A glutamate on one helix of the target, a glutaredoxin from Eubacteriales, meets the framework of the starting nanobody with both its side chain and its backbone.

Target sequence: MSKKVIVYGNQGCPDCVKLKELFDREGIRYGEVDVLAGLGHFKKFLLLRDTHKEAFGPIIAQGKIGIPAVVVDDTDVYAELKADEADLSLFR

Starting nanobody: QVQLQESGGGLVQAGGSLRLSCAASGSNRVLPRMGWYRQAPGKQREFVAISLLSGDVEAGSVKGRFTISRDNAKNTVYLQMNSLEPEDTAVYYCNVFKRVRNYWGQGTQVTVSA

Structure prediction before any mutation:
């Protein structure tokens, strides 16, 4: 029933904080990757961007990082997910 | 629920121009993110341009040649393509991103001959 949800983000990103607060309030279980915690985490995020150009293309063109980024079941990628746009059914 | 209809594709010689249009139906509200992607044979679908309520953005590879614009009253987005090159040959897809869902048109073929 539950989906595997991984959130790529960082505490210095207000949108990341808002999204995690929403997920916590709504009982959505998720794992976290702090993209700035170290080179390993940073490399993992860069690989995500490099392999999902459809999702990240507009973000890269704007000179943005693309966090929070959410990966569901290792397949669905939501770049720069805004809390007020989140359809929670996608993460349960 | 959002339905998209592209028009304006066709065959054009290098150096020429085309204007693509995409009308969105099924929404009474201004759509905050409308844009264009393209897919050439054997390649991944790639971002071309997006019109946000906060401003318009074109991919670096088409900046200066392609210009996106929109008519919010009609929920219609346009792509003006100038100085077309053979590498611009692709199926061009209209895209709306709404509440983490992507809506795609059927695509319109653009073919640029040398």
């Amino acid at each position: 029933m539950s989906k595997k949800v991984i959130v790529y983000g960082n505490q210095g990103c207000p949108d990341c904080v808002k999204l995690k607060e929403l997920f916590d309030r709504e009982g959505i279980r998720y794992g976290e990757v702090d993209v700035l915690a170290g080179l390993g985490h940073f490399k993992k995020f860069l690989l995500l961007r490099d392999t999902h150009k459809e999702a990240f293309g507009p973000i890269i063109a704007q000179g943005k990082i693309g966090i929070p980024a959410v990966v569901v079941d290792d397949t669905d990628v939501y770049a720069e997910l805004k809390a007020d746009e989140a359809d929670l059914s996608l993460f349960r | 629920q959002v339905q998209l209809q592209e028009s304006g594709g066709g065959l054009v010689q290098a150096g020429g121009s085309l204007r693509l249009s995409c009308a969105a139906s099924g929404s009474n509200r201004v759509l905050p993110r409308m844009g264009w992607y393209r897919q050439a044979p054997g390649k991944q679908r790639e971002f071309v341009a997006i019109s946000l309520l906060s401003g318009d953005v074109e991919a670096g590879s088409v900046k200066g040649r392609f210009t996106i614009s929109r008519d919010n009253a009609k929920n219609t987005v346009y792509l003006q393509m100038n100085s077309l090159e053979p590498e611009d040959t692709a199926v061009y897809y209209c895209n709306v991103f709404k509440r983490v869902r992507n809506y795609w048109g059927q695509g319109t073929q653009v073919t640029v001959s040398a």

That glutamate, E54, forms a salt bridge with binder R45, hydrogen bonds through its backbone to binder Y37, and lies against binder W104. Nearby, binder F47, I50 and V57 cover target G57, P58, A61 and Q62. In CDR3, V100 rests on target Y78, L81 and L90, and R101 pairs with target D87, while R33 of CDR1 pairs with target E85. Numbering runs sequentially along each chain.

All structures and outcomes here are predicted, not measured. Each variant makes substitutions in the binder and is compared with the reference, the best design so far.

Problem: What does V57D do in CDR2?

Solution: It underperforms in silico. Valine lies against target A61 and Q62, whereas the aspartate variant cannot be placed reliably. A charged group probably suits this contact poorly.

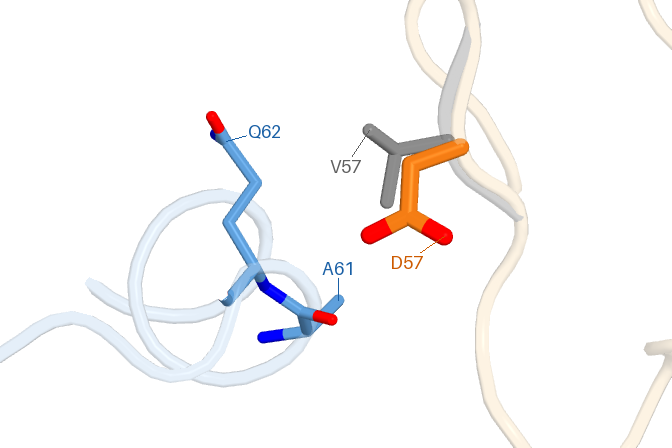
V57D laid onto the earlier design's pose, with the old side chain gray, the new one orange, and target A61 and Q62 blue. Each close-up shows one of several predicted models, with close polar atoms joined by dashes; the text follows the consensus of the predictions, so the two can differ.

Problem: How does V100A fare in CDR3?

Solution: The modelled interface improves, and this variant becomes the reference. Alanine keeps the contact with target Y78 but gives up L81 and L90, and binder R101 now reaches that L90. The smaller side chain may let the loop settle more comfortably.

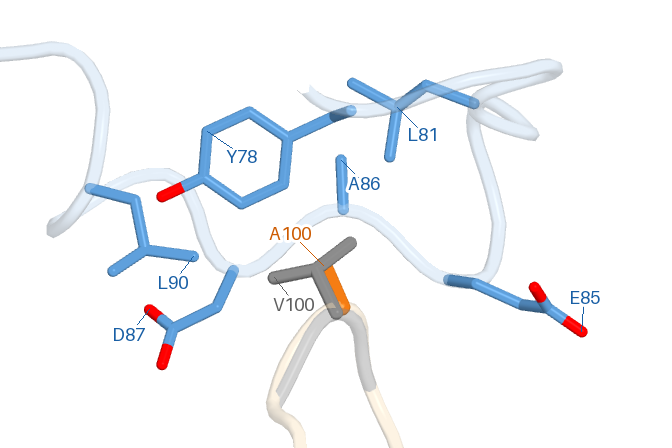
V100A among target Y78, L81 and L90.

Problem: What follows from I50V in CDR2?

Solution: It is predicted to be harmless but is not kept. The shorter valine only grazes target P58, and binder R33 loses its salt bridge to target E85. Neither loss appears to cost much.

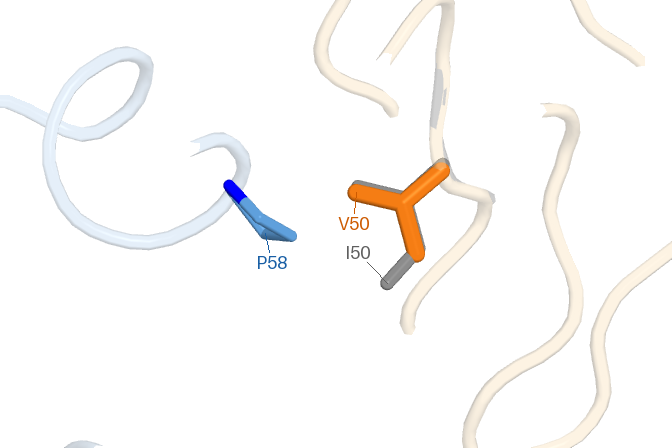
I50V beside target P58.

Problem: What is the effect of V57I?

Solution: The variant comes out behind in the prediction. No dependable pose replaces the one with valine on target A61 and Q62. Isoleucine is also hydrophobic, so size and shape may matter here as well as polarity.

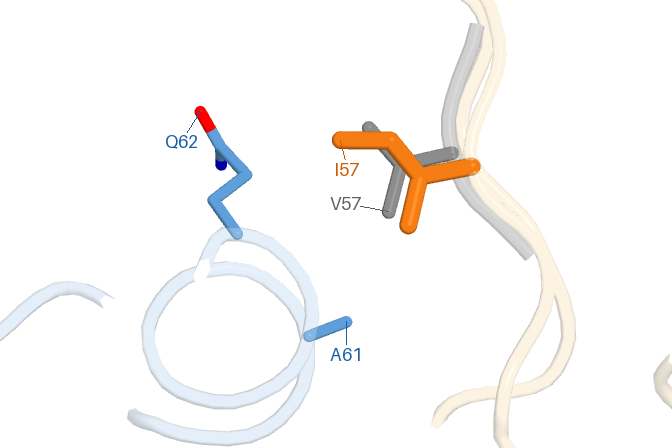
V57I with target A61 and Q62.

Problem: How does A100I compare with the reference?

Solution: It is predicted to bind more weakly. Isoleucine touches target L81 and E85 in place of Y78, and binder R101 comes away from target L90. The added bulk seems to disturb the arrangement that alanine allows.

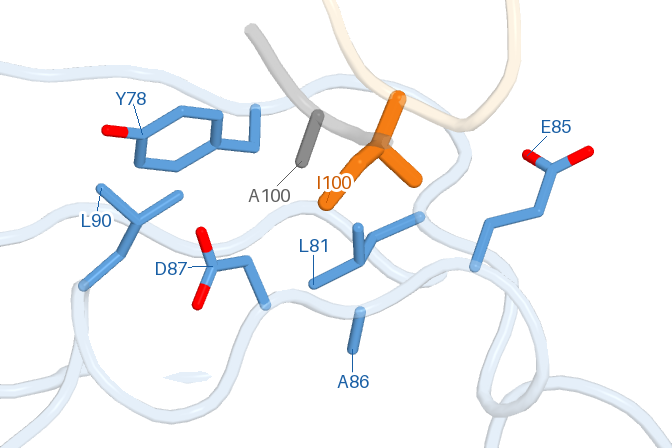
A100I near target Y78, L81, E85 and L90.

Problem: What happens with R99V+A100Y?

Solution: The modelled interface deteriorates sharply. In the reference, binder R99 brushes the target stretch from D84 to D87 and binder A100 sits on target Y78, but the variant has no trustworthy pose. Either substitution, or both, could be responsible.

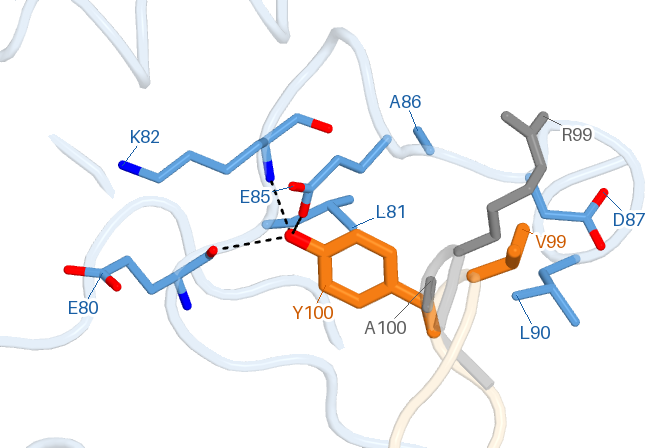
R99V+A100Y with target L81, E85, D87 and their neighbours.

Problem: Does E58Y in CDR2 change anything?

Solution: The prediction is about level, so glutamate stays. Both side chains only skim target A61, which suggests that the ring has little to rest on.

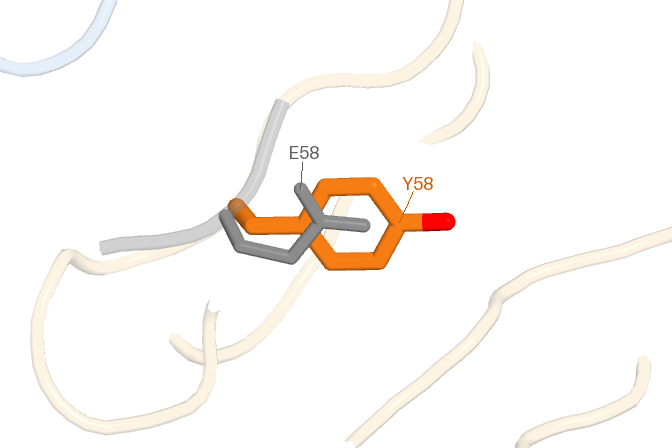
E58Y, with no target residue near enough to draw.

Problem: What does P32K+F97Y do across CDR1 and CDR3?

Solution: It outperforms the reference in silico by a wide margin and takes its place. Neither old residue has a steady target contact, while K32 now lightly touches target E85 and Y97 lightly touches target L81. Lysine may complement this acidic loop, but such faint contacts do not explain so large a gain, and neither substitution can be credited alone.

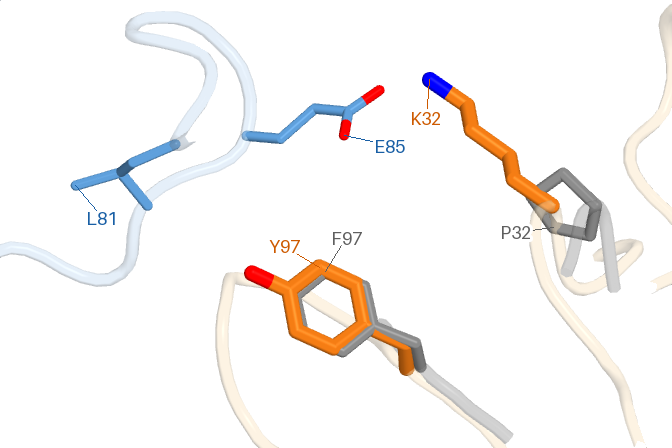
P32K+F97Y with target L81 and E85.

Problem: How does L52E fare in CDR2?

Solution: It makes little predicted difference and is set aside. Leucine and glutamate both just reach target Q62, so the new charge probably has little to interact with.

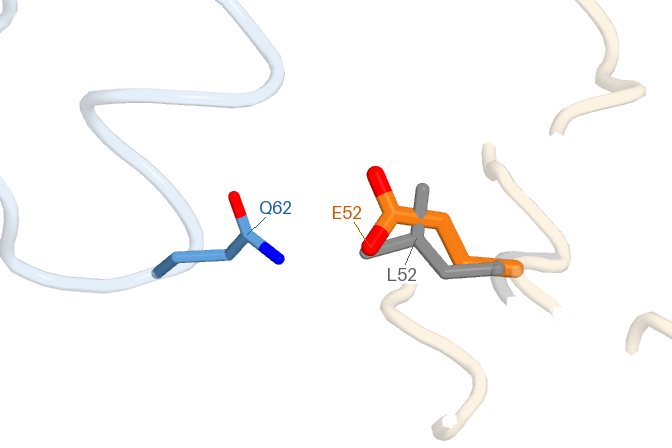
L52E next to target Q62.

Problem: What does E58Y do now that the binder has K32 and Y97?

Solution: Again it is neutral in silico and is not adopted. Contact with target A61 is marginal before and after.

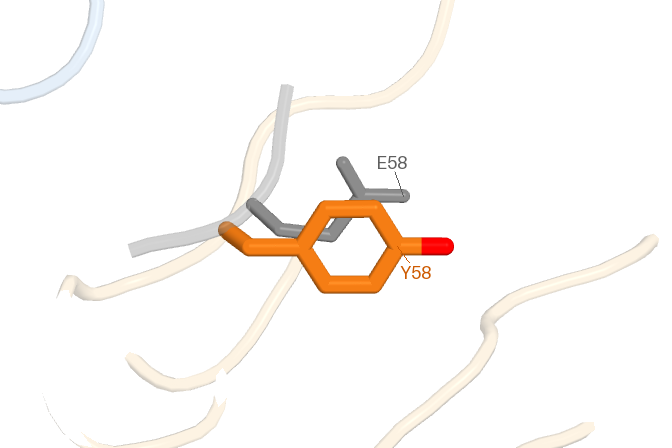
E58Y, without any target residue in drawing range.

Problem: What is the result of R101H in CDR3?

Solution: The variant is predicted to bind more tightly and becomes the reference. Arginine has a salt bridge to target D87, a hydrogen bond to target S89 and packing against target L90. Histidine gives up the salt bridge and the S89 bond, but it hydrogen bonds to D87 and lies against both D87 and L90. A compact ring may fit this spot better than a long, flexible chain.

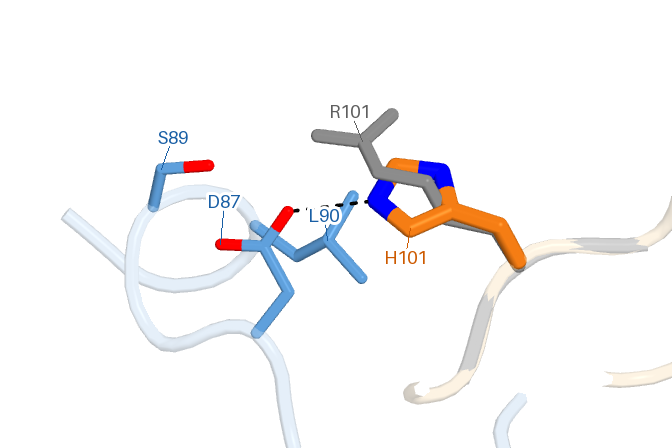
R101H with target D87, S89 and L90.

Problem: What does G55K do in CDR2?

Solution: The prediction hardly moves, and glycine is retained. Glycine has no steady target contact, whereas lysine lies along target Q62 and hydrogen bonds to it. The cost of ordering and desolvating a lysine may cancel the benefit.

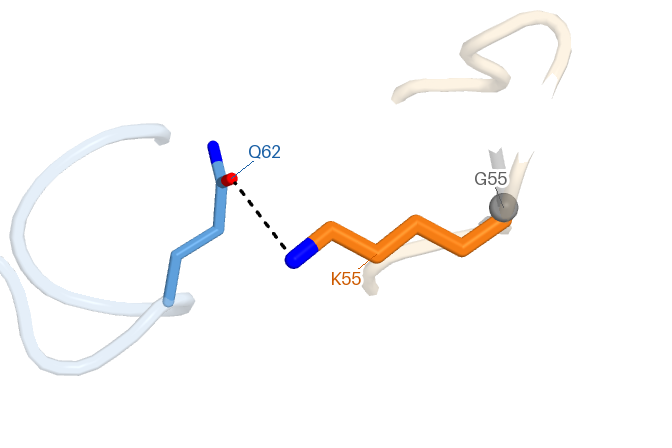
G55K beside target Q62.

Problem: How does N28K+E58H compare?

Solution: It roughly ties in silico, leaving the reference unchanged. Position 28 in CDR1 makes no lasting target contact with either residue, and H58 grazes target A61 much as glutamate does.

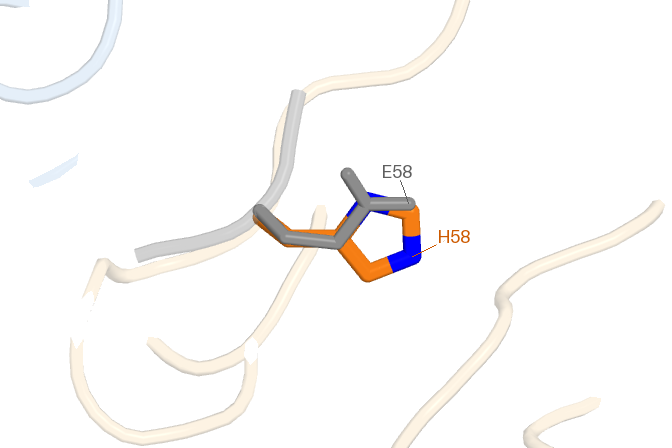
E58H, with no target residue close enough to show.

Problem: What follows from R99I?

Solution: It comes out far behind in the prediction. In the current reference, R99 lies against target D87 and shares a backbone-to-backbone hydrogen bond with it. Isoleucine keeps the packing but loses the bond, perhaps because the loop shifts, and it removes a positive charge beside an acidic surface. Target E85 gains a salt bridge with binder R33 and a backbone bond with binder A100, but these do not compensate.

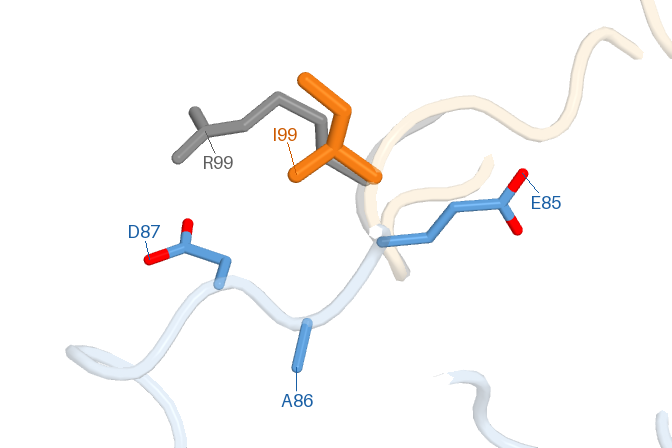
R99I against target E85, A86 and D87.

Problem: What is the effect of H101Q?

Solution: It is predicted to be very harmful. Glutamine scarcely reaches target D87 and L90, and D87 loses its hydrogen bonds to both this position and the backbone of binder R99, although binder R33 gains the bridge to target E85. The histidine ring may help hold the neighbouring backbone in place.

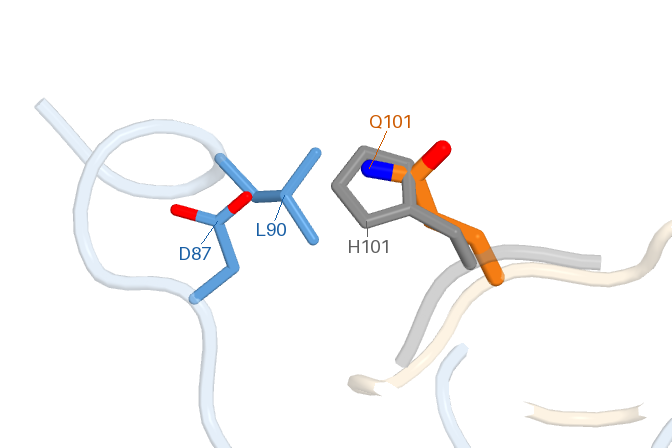
H101Q with target D87 and L90.

Problem: How does E58M fare?

Solution: The modelled interface holds steady, and the substitution is not kept. Methionine only brushes target A61, like every other residue tried here.

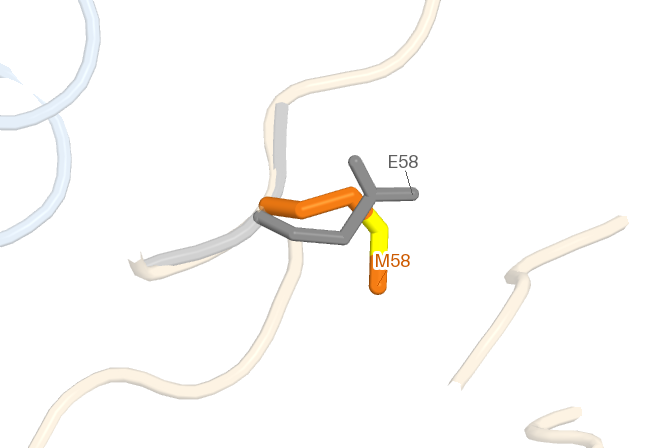
E58M, with no target residue near enough to appear.

Problem: What happens with R99P?

Solution: The variant is predicted to bind much more weakly. Proline touches target E85 instead of D87, the backbone bond disappears, and binder H101 leaves target L90, while binder R33 regains its bridge to E85. Proline lacks both a backbone NH and a charge, and it restricts the loop's shape, any of which could contribute.

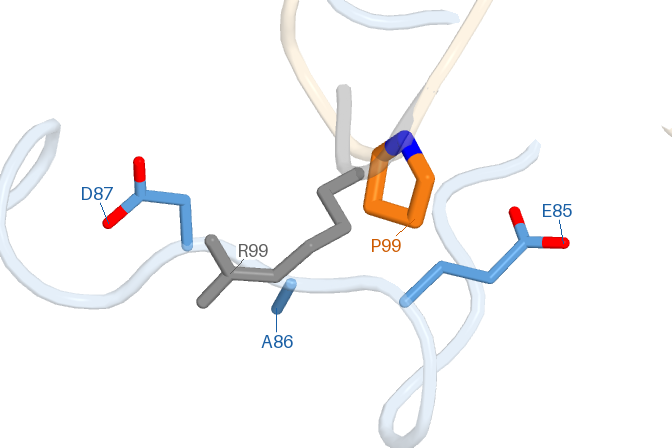
R99P near target E85, A86 and D87.

Problem: What does A100W do?

Solution: It underperforms badly in silico. Tryptophan trades target Y78 for a broad patch of L19, L81, K82, A86, D87, L88, L90 and F91, and it hydrogen bonds to the backbone of that K82. Meanwhile, binder R99 loses its backbone bond to target D87 and bonds to the backbone of target A86. The large ring probably makes its contacts at the expense of the loop's fit.

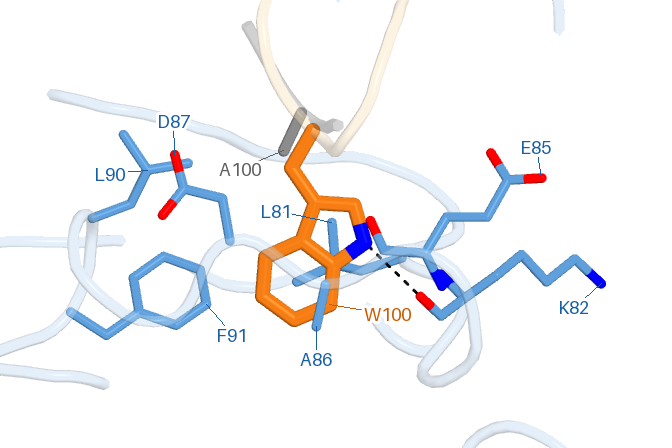
A100W among target L81, K82, D87, L90 and F91.

Problem: How does L52P compare with the reference?

Solution: The modelled interface deteriorates, so leucine stays. Contact with target Q62 remains faint, yet binder R99 loses its backbone bond to target D87. Because glutamate is tolerated here, proline's backbone constraint is a plausible cause, though the local contacts do not show it.

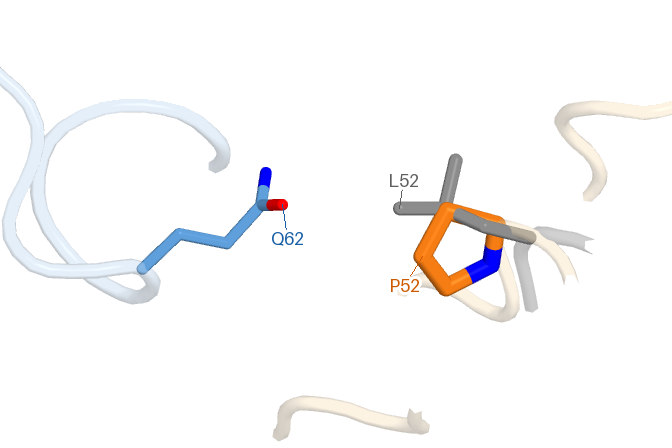
L52P beside target Q62.

The best design overall carries P32K+F97Y+V100A+R101H. It comes out far ahead of the start in the prediction, with a confidently modelled interface.

Final nanobody: QVQLQESGGGLVQAGGSLRLSCAASGSNRVLKRMGWYRQAPGKQREFVAISLLSGDVEAGSVKGRFTISRDNAKNTVYLQMNSLEPEDTAVYYCNVYKRAHNYWGQGTQVTVSA

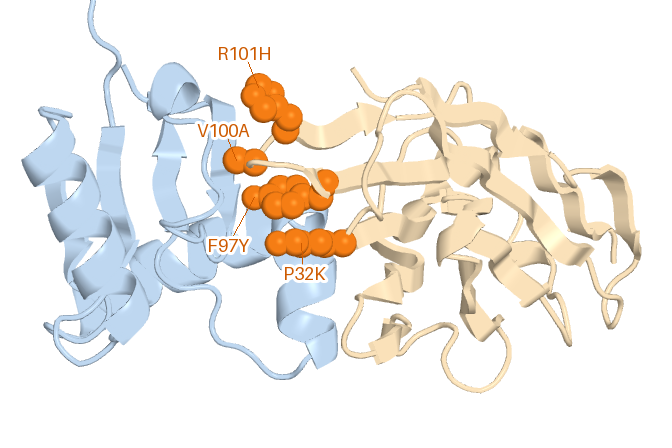
The whole final complex, with the target pale blue, the binder pale orange and the side chains that differ from the start as orange spheres.

The predictions favor a binder whose CDR3 fits closely against the target's acidic loop. That means R99 with its backbone bonded to target D87, a small alanine at 100 against target Y78, and a histidine at 101 that engages target D87 and L90. They also favor K32 and Y97, tested only together, with K32 forming a salt bridge to target E85 in the final model.

On the helical side, the predictions favor valine at binder position 57 against target A61 and Q62, and accept isoleucine or valine at 50 near target P58. Binder Y37, R45 and W104 hold target E54, and binder F47 covers target G57, P58 and A61, although no variant tests these framework residues. Binder positions 28, 55 and 58 tolerate the substitutions tried without benefiting from them.

The changes to avoid, by these predictions, are bulk at 100, isoleucine or proline at 99, glutamine at 101, aspartate or isoleucine at 57, and proline at 52. Extra contacts alone are a poor guide: every variant seen to lose the backbone bond between binder R99 and target D87 falls behind in silico, whatever it gains elsewhere.